Scientist: The target is a core-binding (CB) domain-containing protein from Bacillota, and the site is a mostly helical surface mixing hydrophobic and charged side chains.

The target sequence is: MENPEQILIRMKEDILLRGLSKSTLESYPSKARIFSEYYKRPKKQLNEQDIRNFLCYLINEKKVAPATANNYSAAIRFLFAVRTYPTKAKNNPYPIPPG

The starting binder, a nanobody numbered sequentially along its chain, is: QVQLVESGGGLVQAGDSLRLSCAASGRSISLYDMAWFRQAPGKEREFVAAIIAVDDRTYYADSVRGRFTISKDNAKNTVNLRMNSLKSEDTAIYYCAARDFPGRGDPRRPESYDYWGQGTQVTVSS

Folding the sequences together gives this model.
Amino acid sequence: MENPEQILIRMKEDILLRGLSKSTLESYPSKARIFSEYYKRPKKQLNEQDIRNFLCYLINEKKVAPATANNYSAAIRFLFAVRTYPTKAKNNPYPIPPG
Amino acid sequence: QVQLVESGGGLVQAGDSLRLSCAASGRSISLYDMAWFRQAPGKEREFVAAIIAVDDRTYYADSVRGRFTISKDNAKNTVNLRMNSLKSEDTAIYYCAARDFPGRGDPRRPESYDYWGQGTQVTVSS
Repeated sequence: MENPEQILIRMKEDILLRGLSKSTLESYPSKARIFSEYYKRPKKQLNEQDIRNFLCYLINEKKVAPATANNYSAAIRFLFAVRTYPTKAKNNPYPIPPG
Repeated sequence: QVQLVESGGGLVQAGDSLRLSCAASGRSISLYDMAWFRQAPGKEREFVAAIIAVDDRTYYADSVRGRFTISKDNAKNTVNLRMNSLKSEDTAIYYCAARDFPGRGDPRRPESYDYWGQGTQVTVSS
């Protein structure tokens, strides 16, 4: 079972190694933490539909602005890239696109 | 599962500013809707301000809007209440409160909050 805080530590490290902004360093981990708490009982494989369901929850139930939902989408996709393909590794075939 | 400790209360003069802080321990504050409530002697606890976990939107009681500012500091794991232009009517015990994500119900109601600090006294003399 993955430890959510260990994943967030790797995410922060990857943000720093890629030279991303301080704004990203503060924003992405907190949004990833909220997404992970939404799926509090960890599912062994979260997929694209799980991301869509969470974003729909944010839009329809929590009534967040579209820009906020887009920021969550970006943070969550970065989280999945870190979980699947750590950047310190040699072969990262699915890099996160530049901002 | 989160513990909250308020600080920063005291005796001040009307018109002064004061900053309350609420230190959270146990879990990251980013997961919680956070609020400040207050209770004056002989009165019921009343809502002061809230900040919502998912997007940091804020709510204020009409009596404090424009004078008080709620904010949180994720690095220090604190929620703060900056109180400007204090009035004698602001005299109360101020309580920090938190509720788990996903928060349900009106964030201005004390019944929607699960975790409470012990309170800090603010006294405003005229």

Colleague: Every structure and binding outcome here is computed, not measured.

Scientist: Binder Ser30, in CDR1, hydrogen-bonds to target Arg33. Does Ser30 to Glu weaken or strengthen the association?

Colleague: It is predicted to weaken it. Glutamate might seem a natural partner for arginine, but no reliable pose emerges to explain the loss.

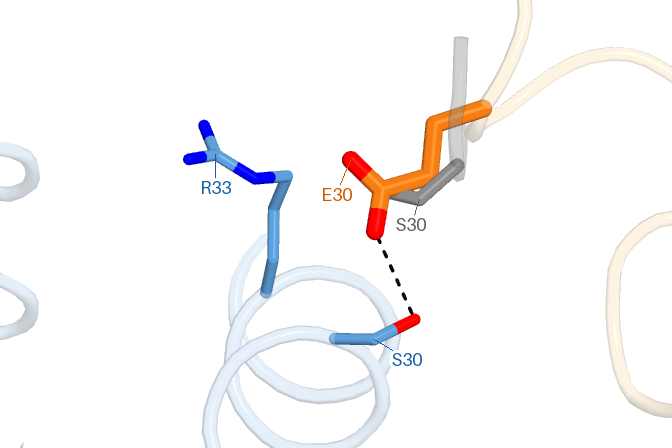
Ser30 to Glu beside target Ser30 and Arg33, with the old side chain gray, the new orange and target residues blue. Only one of the repeated predictions is pictured each time, with dashes for its possible hydrogen bonds; the description keeps to bonds found in a majority of the models.

Scientist: Assume Ser30 to Pro comes with Pro102 to Trp, in CDR3, where the proline grazes target Tyr57. Is binding predicted to drop?

Colleague: Yes, sharply. The pose is uncertain; a stiffened CDR1 or a bulky tryptophan could be responsible.

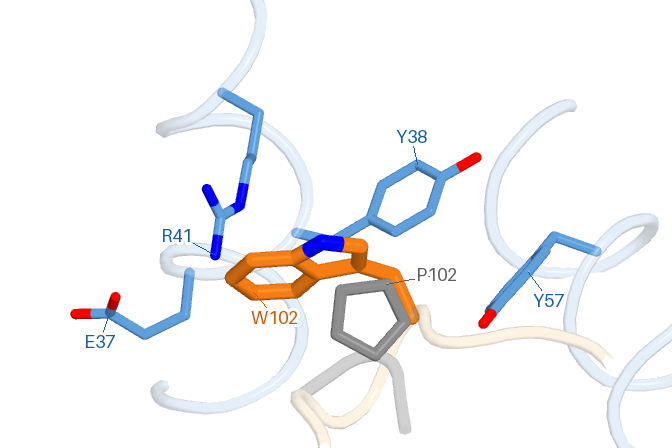
Pro102 to Trp with target Glu37, Tyr38, Arg41 and Tyr57.

Scientist: Binder Ala53, in CDR2, lightly brushes target Ile34 and Tyr72. What does Ala53 to Phe do to the interaction?

Colleague: It greatly loosens the predicted interaction. No dependable pose results, and there may be too little room for a ring.

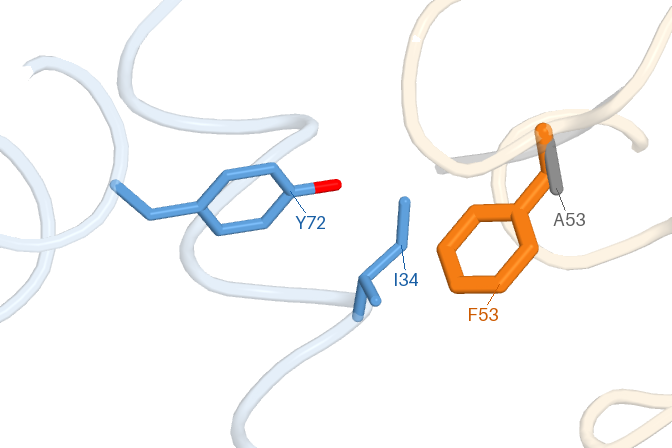
Ala53 to Phe, overlaid on the earlier pose, with target Ile34 and Tyr72.

Scientist: Binder Ser28, in CDR1, rests against target Arg33 and hydrogen-bonds to it. Any benefit from Ser28 to His?

Colleague: Yes, a predicted benefit, and this becomes the working design. Histidine keeps the packing without the hydrogen bond, perhaps offering arginine a broader face.

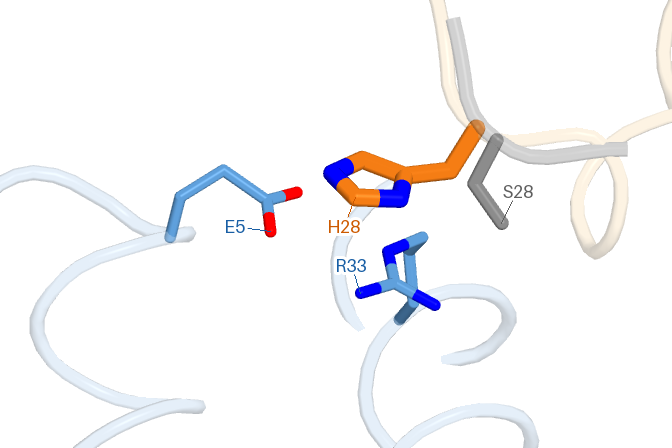
Ser28 to His with target Glu5 and Arg33.

Scientist: Now His28, against target Arg33, returns to Ser, alongside Ile52 to Ala at a CDR2 position without lasting target contact. Is that worse than the working design?

Colleague: Yes, predicted binding is worse. Neither new residue holds the target, and binder Ser30 and Gly103 lose hydrogen bonds, though other contacts form. Undoing the histidine may explain it, leaving alanine's share unclear.

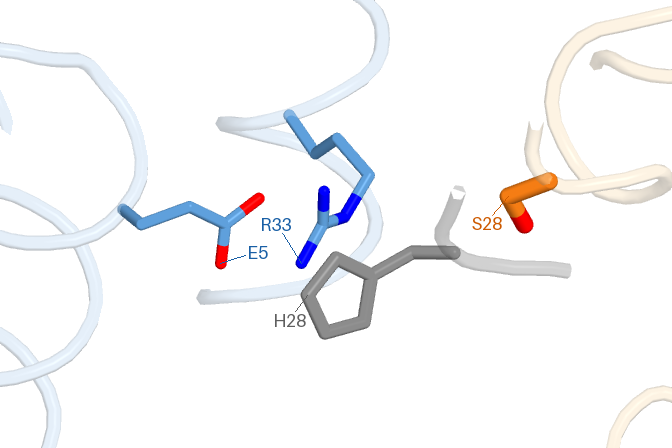
His28 to Ser with target Glu5 and Arg33.

Scientist: Binder Phe101, in CDR3, lies against target Ile34, Tyr38 and Tyr57. Does Phe101 to Leu, with His28 to Ser, weaken or strengthen the association?

Colleague: It strengthens it in the prediction, and both mutations carry forward. Leu101 contacts target Ile34 and Glu37, binder Asp33 gains a salt bridge to target Lys62, and binder Pro102 meets target Tyr38. Leucine is now the only difference from the start, so it earns the credit; its smaller size may let the loop settle.

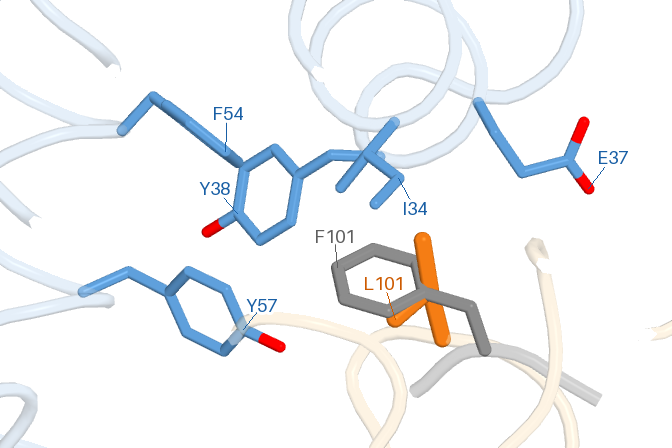
Phe101 to Leu with target Ile34, Glu37, Tyr38, Phe54 and Tyr57.

Scientist: Binder Ser30 now skims target Ile34. Binder Val54, in CDR2, touches target Leu58 and Lys62, with a backbone hydrogen bond to Tyr72. Assume Ser30 to Gly and Val54 to Arg. Is binding predicted to drop?

Colleague: Yes, steeply. The binder changes pose, with Arg54 reaching target Lys63, Val64 and Ala65. A positive charge may be unwelcome in valine's hydrophobic spot, though glycine could contribute.

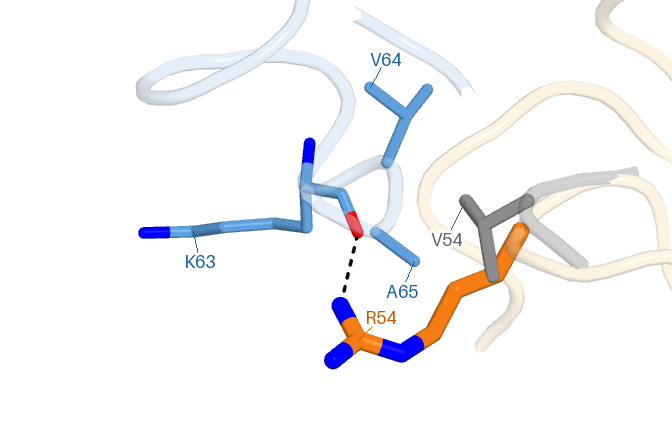
Val54 to Arg, with the old binder overlaid on the new pose, near target Lys63, Val64 and Ala65.

Scientist: Binder Pro102 sits against target Tyr38 and Tyr57. Say what Pro102 to Arg does together with Val54 to Phe.

Colleague: The pair tightens the modelled interaction and joins the working design. Binder Phe54 nestles among target Ile34, Phe54, Tyr57, Leu58, Lys62 and Tyr72, apparently filling a hydrophobic patch better than valine. Arg102 hydrogen-bonds to the backbone of target Tyr38, despite target Lys40's nearby positive charge. Either mutation, or both, could supply the gain.

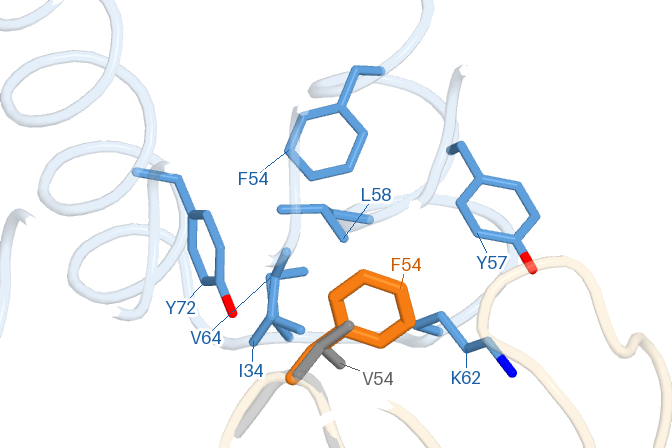
Val54 to Phe among target Ile34, Phe54, Tyr57, Leu58, Lys62 and Tyr72.

Scientist: Binder Leu101 touches target Ile34, Glu37 and Tyr38, while binder Ser30 just reaches that isoleucine. Any benefit from Ser30 to Asn with Leu101 to Phe?

Colleague: None; it's a predicted liability. Asn30 hydrogen-bonds to target Ser30 and Arg33, but binder Asp33 loses its salt bridge. Restoring the ring probably undoes leucine's advantage.

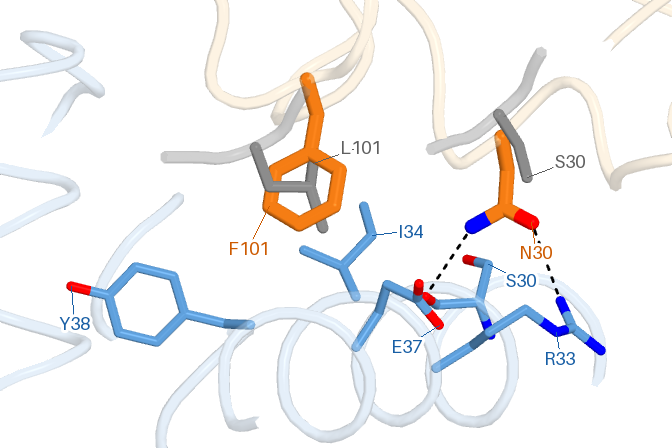
Leu101 to Phe and Ser30 to Asn with target Ser30, Arg33, Ile34, Glu37 and Tyr38.

Scientist: In CDR3, Arg102 contacts target Tyr38 and Lys40, while binder Arg104 lies on target Tyr57 and salt-bridges to target Glu61. Is Arg102 to Tyr with Arg104 to Gln worse than the working design?

Colleague: Yes, far worse in predicted binding. The pose is unresolved, but losing the charge that pairs with Glu61 is a plausible cause.

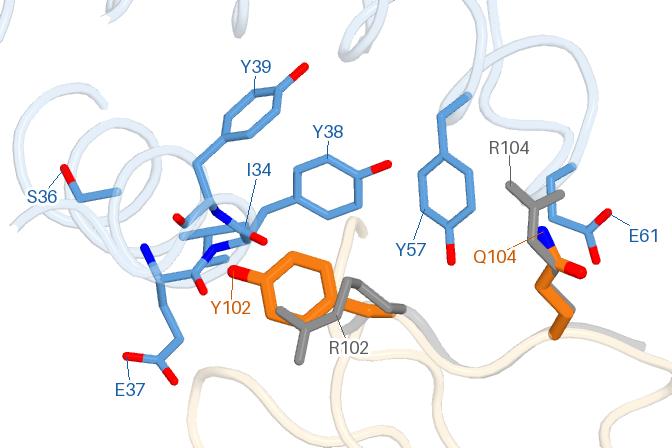
Arg102 to Tyr and Arg104 to Gln, overlaid on the earlier pose, near target Tyr38, Tyr57 and Glu61.

Scientist: The backbone of binder Gly103 hydrogen-bonds to target Tyr57 and Lys62. Does Gly103 to Ser, with Leu101 to Phe, weaken or strengthen the association?

Colleague: It is expected to weaken it. Both positions lose their bonds to target Tyr57, and binder Phe54 packs less fully, suggesting the added bulk shifts the fit.

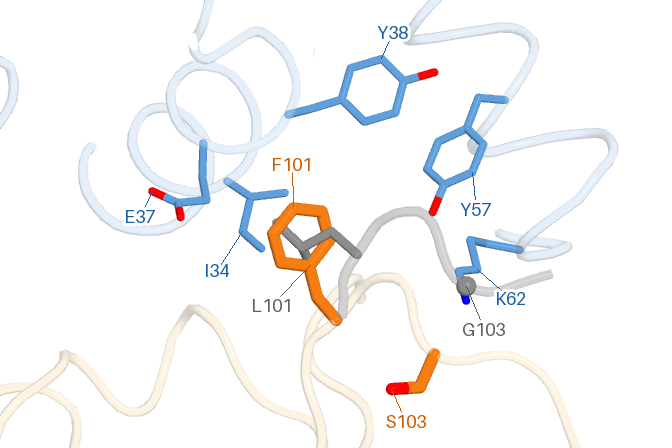
Leu101 to Phe and Gly103 to Ser with target Ile34, Glu37, Tyr38, Tyr57 and Lys62.

Scientist: Binder Gly105 bonds through its backbone to target Glu61. Assume Gly105 to Leu, plus Arg102 to Lys beside target Tyr38. Is binding predicted to drop?

Colleague: Yes, heavily. Neither replacement keeps a stable contact, and CDR1's contacts rearrange. The loop may depend on glycine's flexibility, arginine's hydrogen bonding, or both.

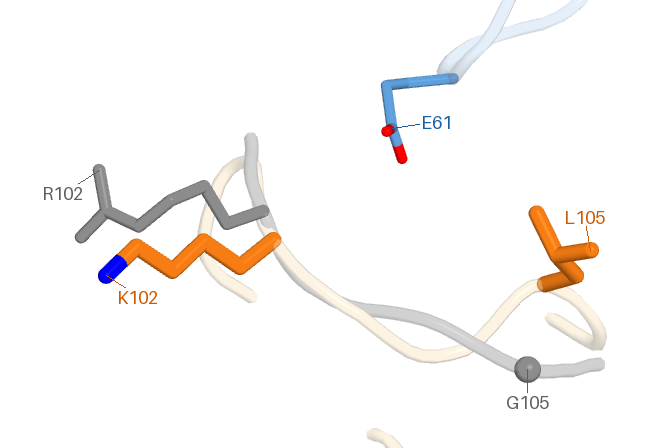
Arg102 to Lys and Gly105 to Leu, with target Glu61 and the old binder overlaid on the new pose.

Scientist: Binder Asp55, in CDR2, grazes target Val64 and Thr68. What does Asp55 to Gly do alongside Gly103 to Ser?

Colleague: The computed interaction loosens greatly. With no trustworthy pose, contacts cannot explain why.

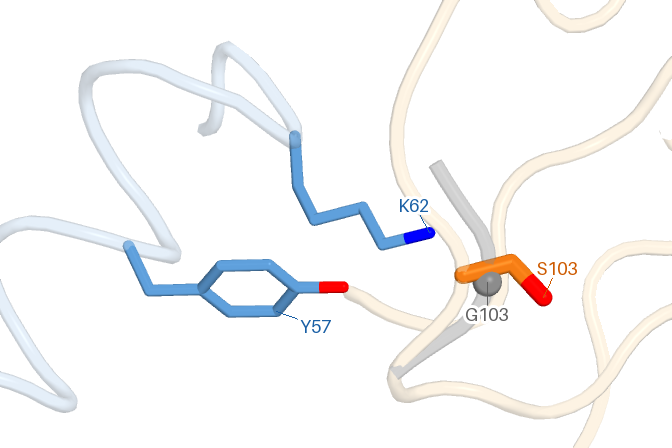
Gly103 to Ser with target Tyr57 and Lys62.

Scientist: Any benefit from Leu101 to Phe alone, against target Ile34, Glu37 and Tyr38?

Colleague: None; predicted binding suffers. The ring keeps those neighbours, but its backbone bond moves from target Tyr57 to Lys62, and binder Asp33 loses its salt bridge. This step isolates the preference for leucine, which probably lets surrounding contacts form.

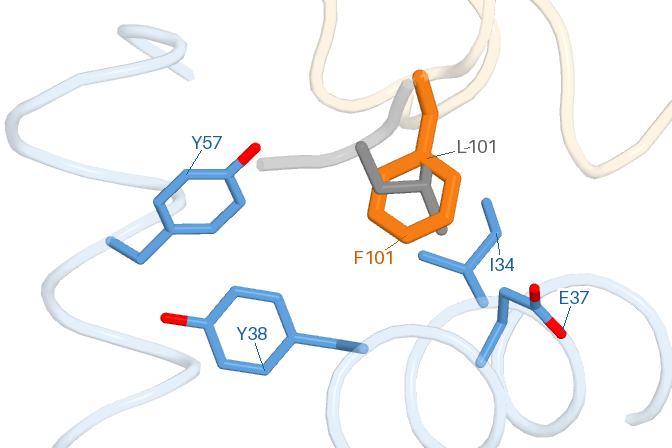
Leu101 to Phe with target Ile34, Glu37, Tyr38 and Tyr57.

Scientist: Binder Ser28 currently has no persistent target contact. Is Ser28 to His with Gly103 to Ser worse than the working design?

Colleague: Yes, it is predicted to bind worse. His28 finds no steady partner and Ser103 keeps both backbone bonds, so the contacts offer no explanation.

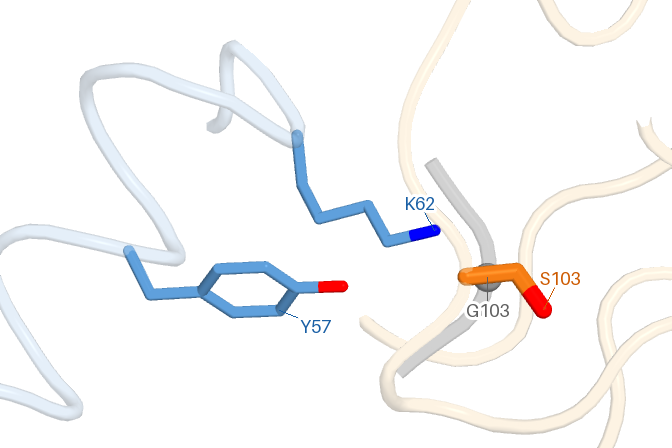
Gly103 to Ser beside target Tyr57 and Lys62.

Scientist: Binder Leu31, in CDR1, leans on target Ile34 and Glu37, and binder Phe54 occupies the hydrophobic patch. Do Leu31 to Tyr and Phe54 to Lys weaken or strengthen the association?

Colleague: They weaken it severely in the prediction. No convincing pose remains. Putting a charge in that patch is probably costly, though tyrosine may also crowd its neighbours.

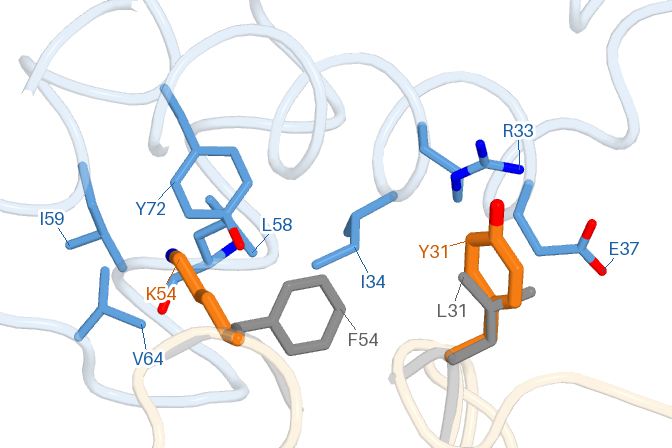
Phe54 to Lys and Leu31 to Tyr, overlaid on the earlier pose, near target Ile34, Glu37, Leu58 and Tyr72.

Scientist: Assume Gly103 to Ser and Arg104 to Ser, where CDR3 meets target Tyr57, Glu61 and Lys62. Is binding predicted to drop?

Colleague: Yes, by a lot. Ser103 bonds only to target Lys62, which Ser104 merely brushes. Losing arginine's packing and salt bridge likely contributes.

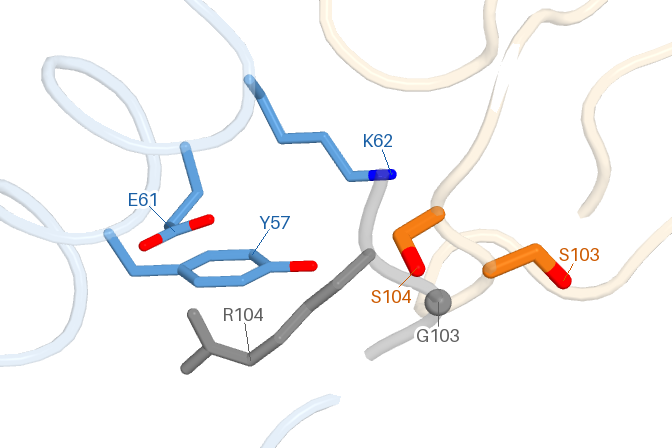
Gly103 to Ser and Arg104 to Ser with target Tyr57, Glu61 and Lys62.

Scientist: Which design comes out best overall?

Colleague: The one carrying Val54 to Phe, Phe101 to Leu and Pro102 to Arg. Its predicted binding is far better than the start's, with moderate confidence in the interface.

Its sequence is: QVQLVESGGGLVQAGDSLRLSCAASGRSISLYDMAWFRQAPGKEREFVAAIIAFDDRTYYADSVRGRFTISKDNAKNTVNLRMNSLKSEDTAIYYCAARDLRGRGDPRRPESYDYWGQGTQVTVSS

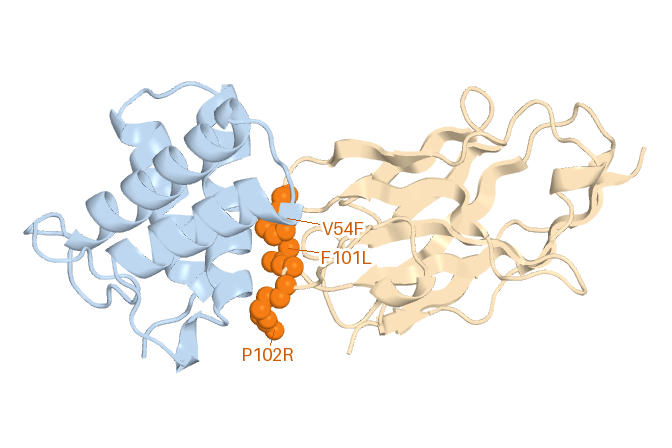
The final complex, target pale blue and binder pale orange, with side chains changed from the start as orange spheres.

Scientist: What does this target want from a binder?

Colleague: The predictions favor an aromatic ring at binder position 54, facing the patch around target Leu58 and Tyr72, and leucine over phenylalanine at binder position 101. In CDR3 they favor Arg102 against target Tyr38, Arg104 paired with target Glu61, and glycines at 103 and 105 making backbone hydrogen bonds. Binder Leu31 adds packing, while binder Arg27 and Asp33 pair with target Glu37 and Lys62, respectively.

On the binder, they disfavor a bulky ring at 53, glutamate at 30, positive charge at 54, and replacing those CDR3 arginines or glycines. The preferences at 54 and 102 through 105 rest on paired mutations, so each individual contribution is less certain.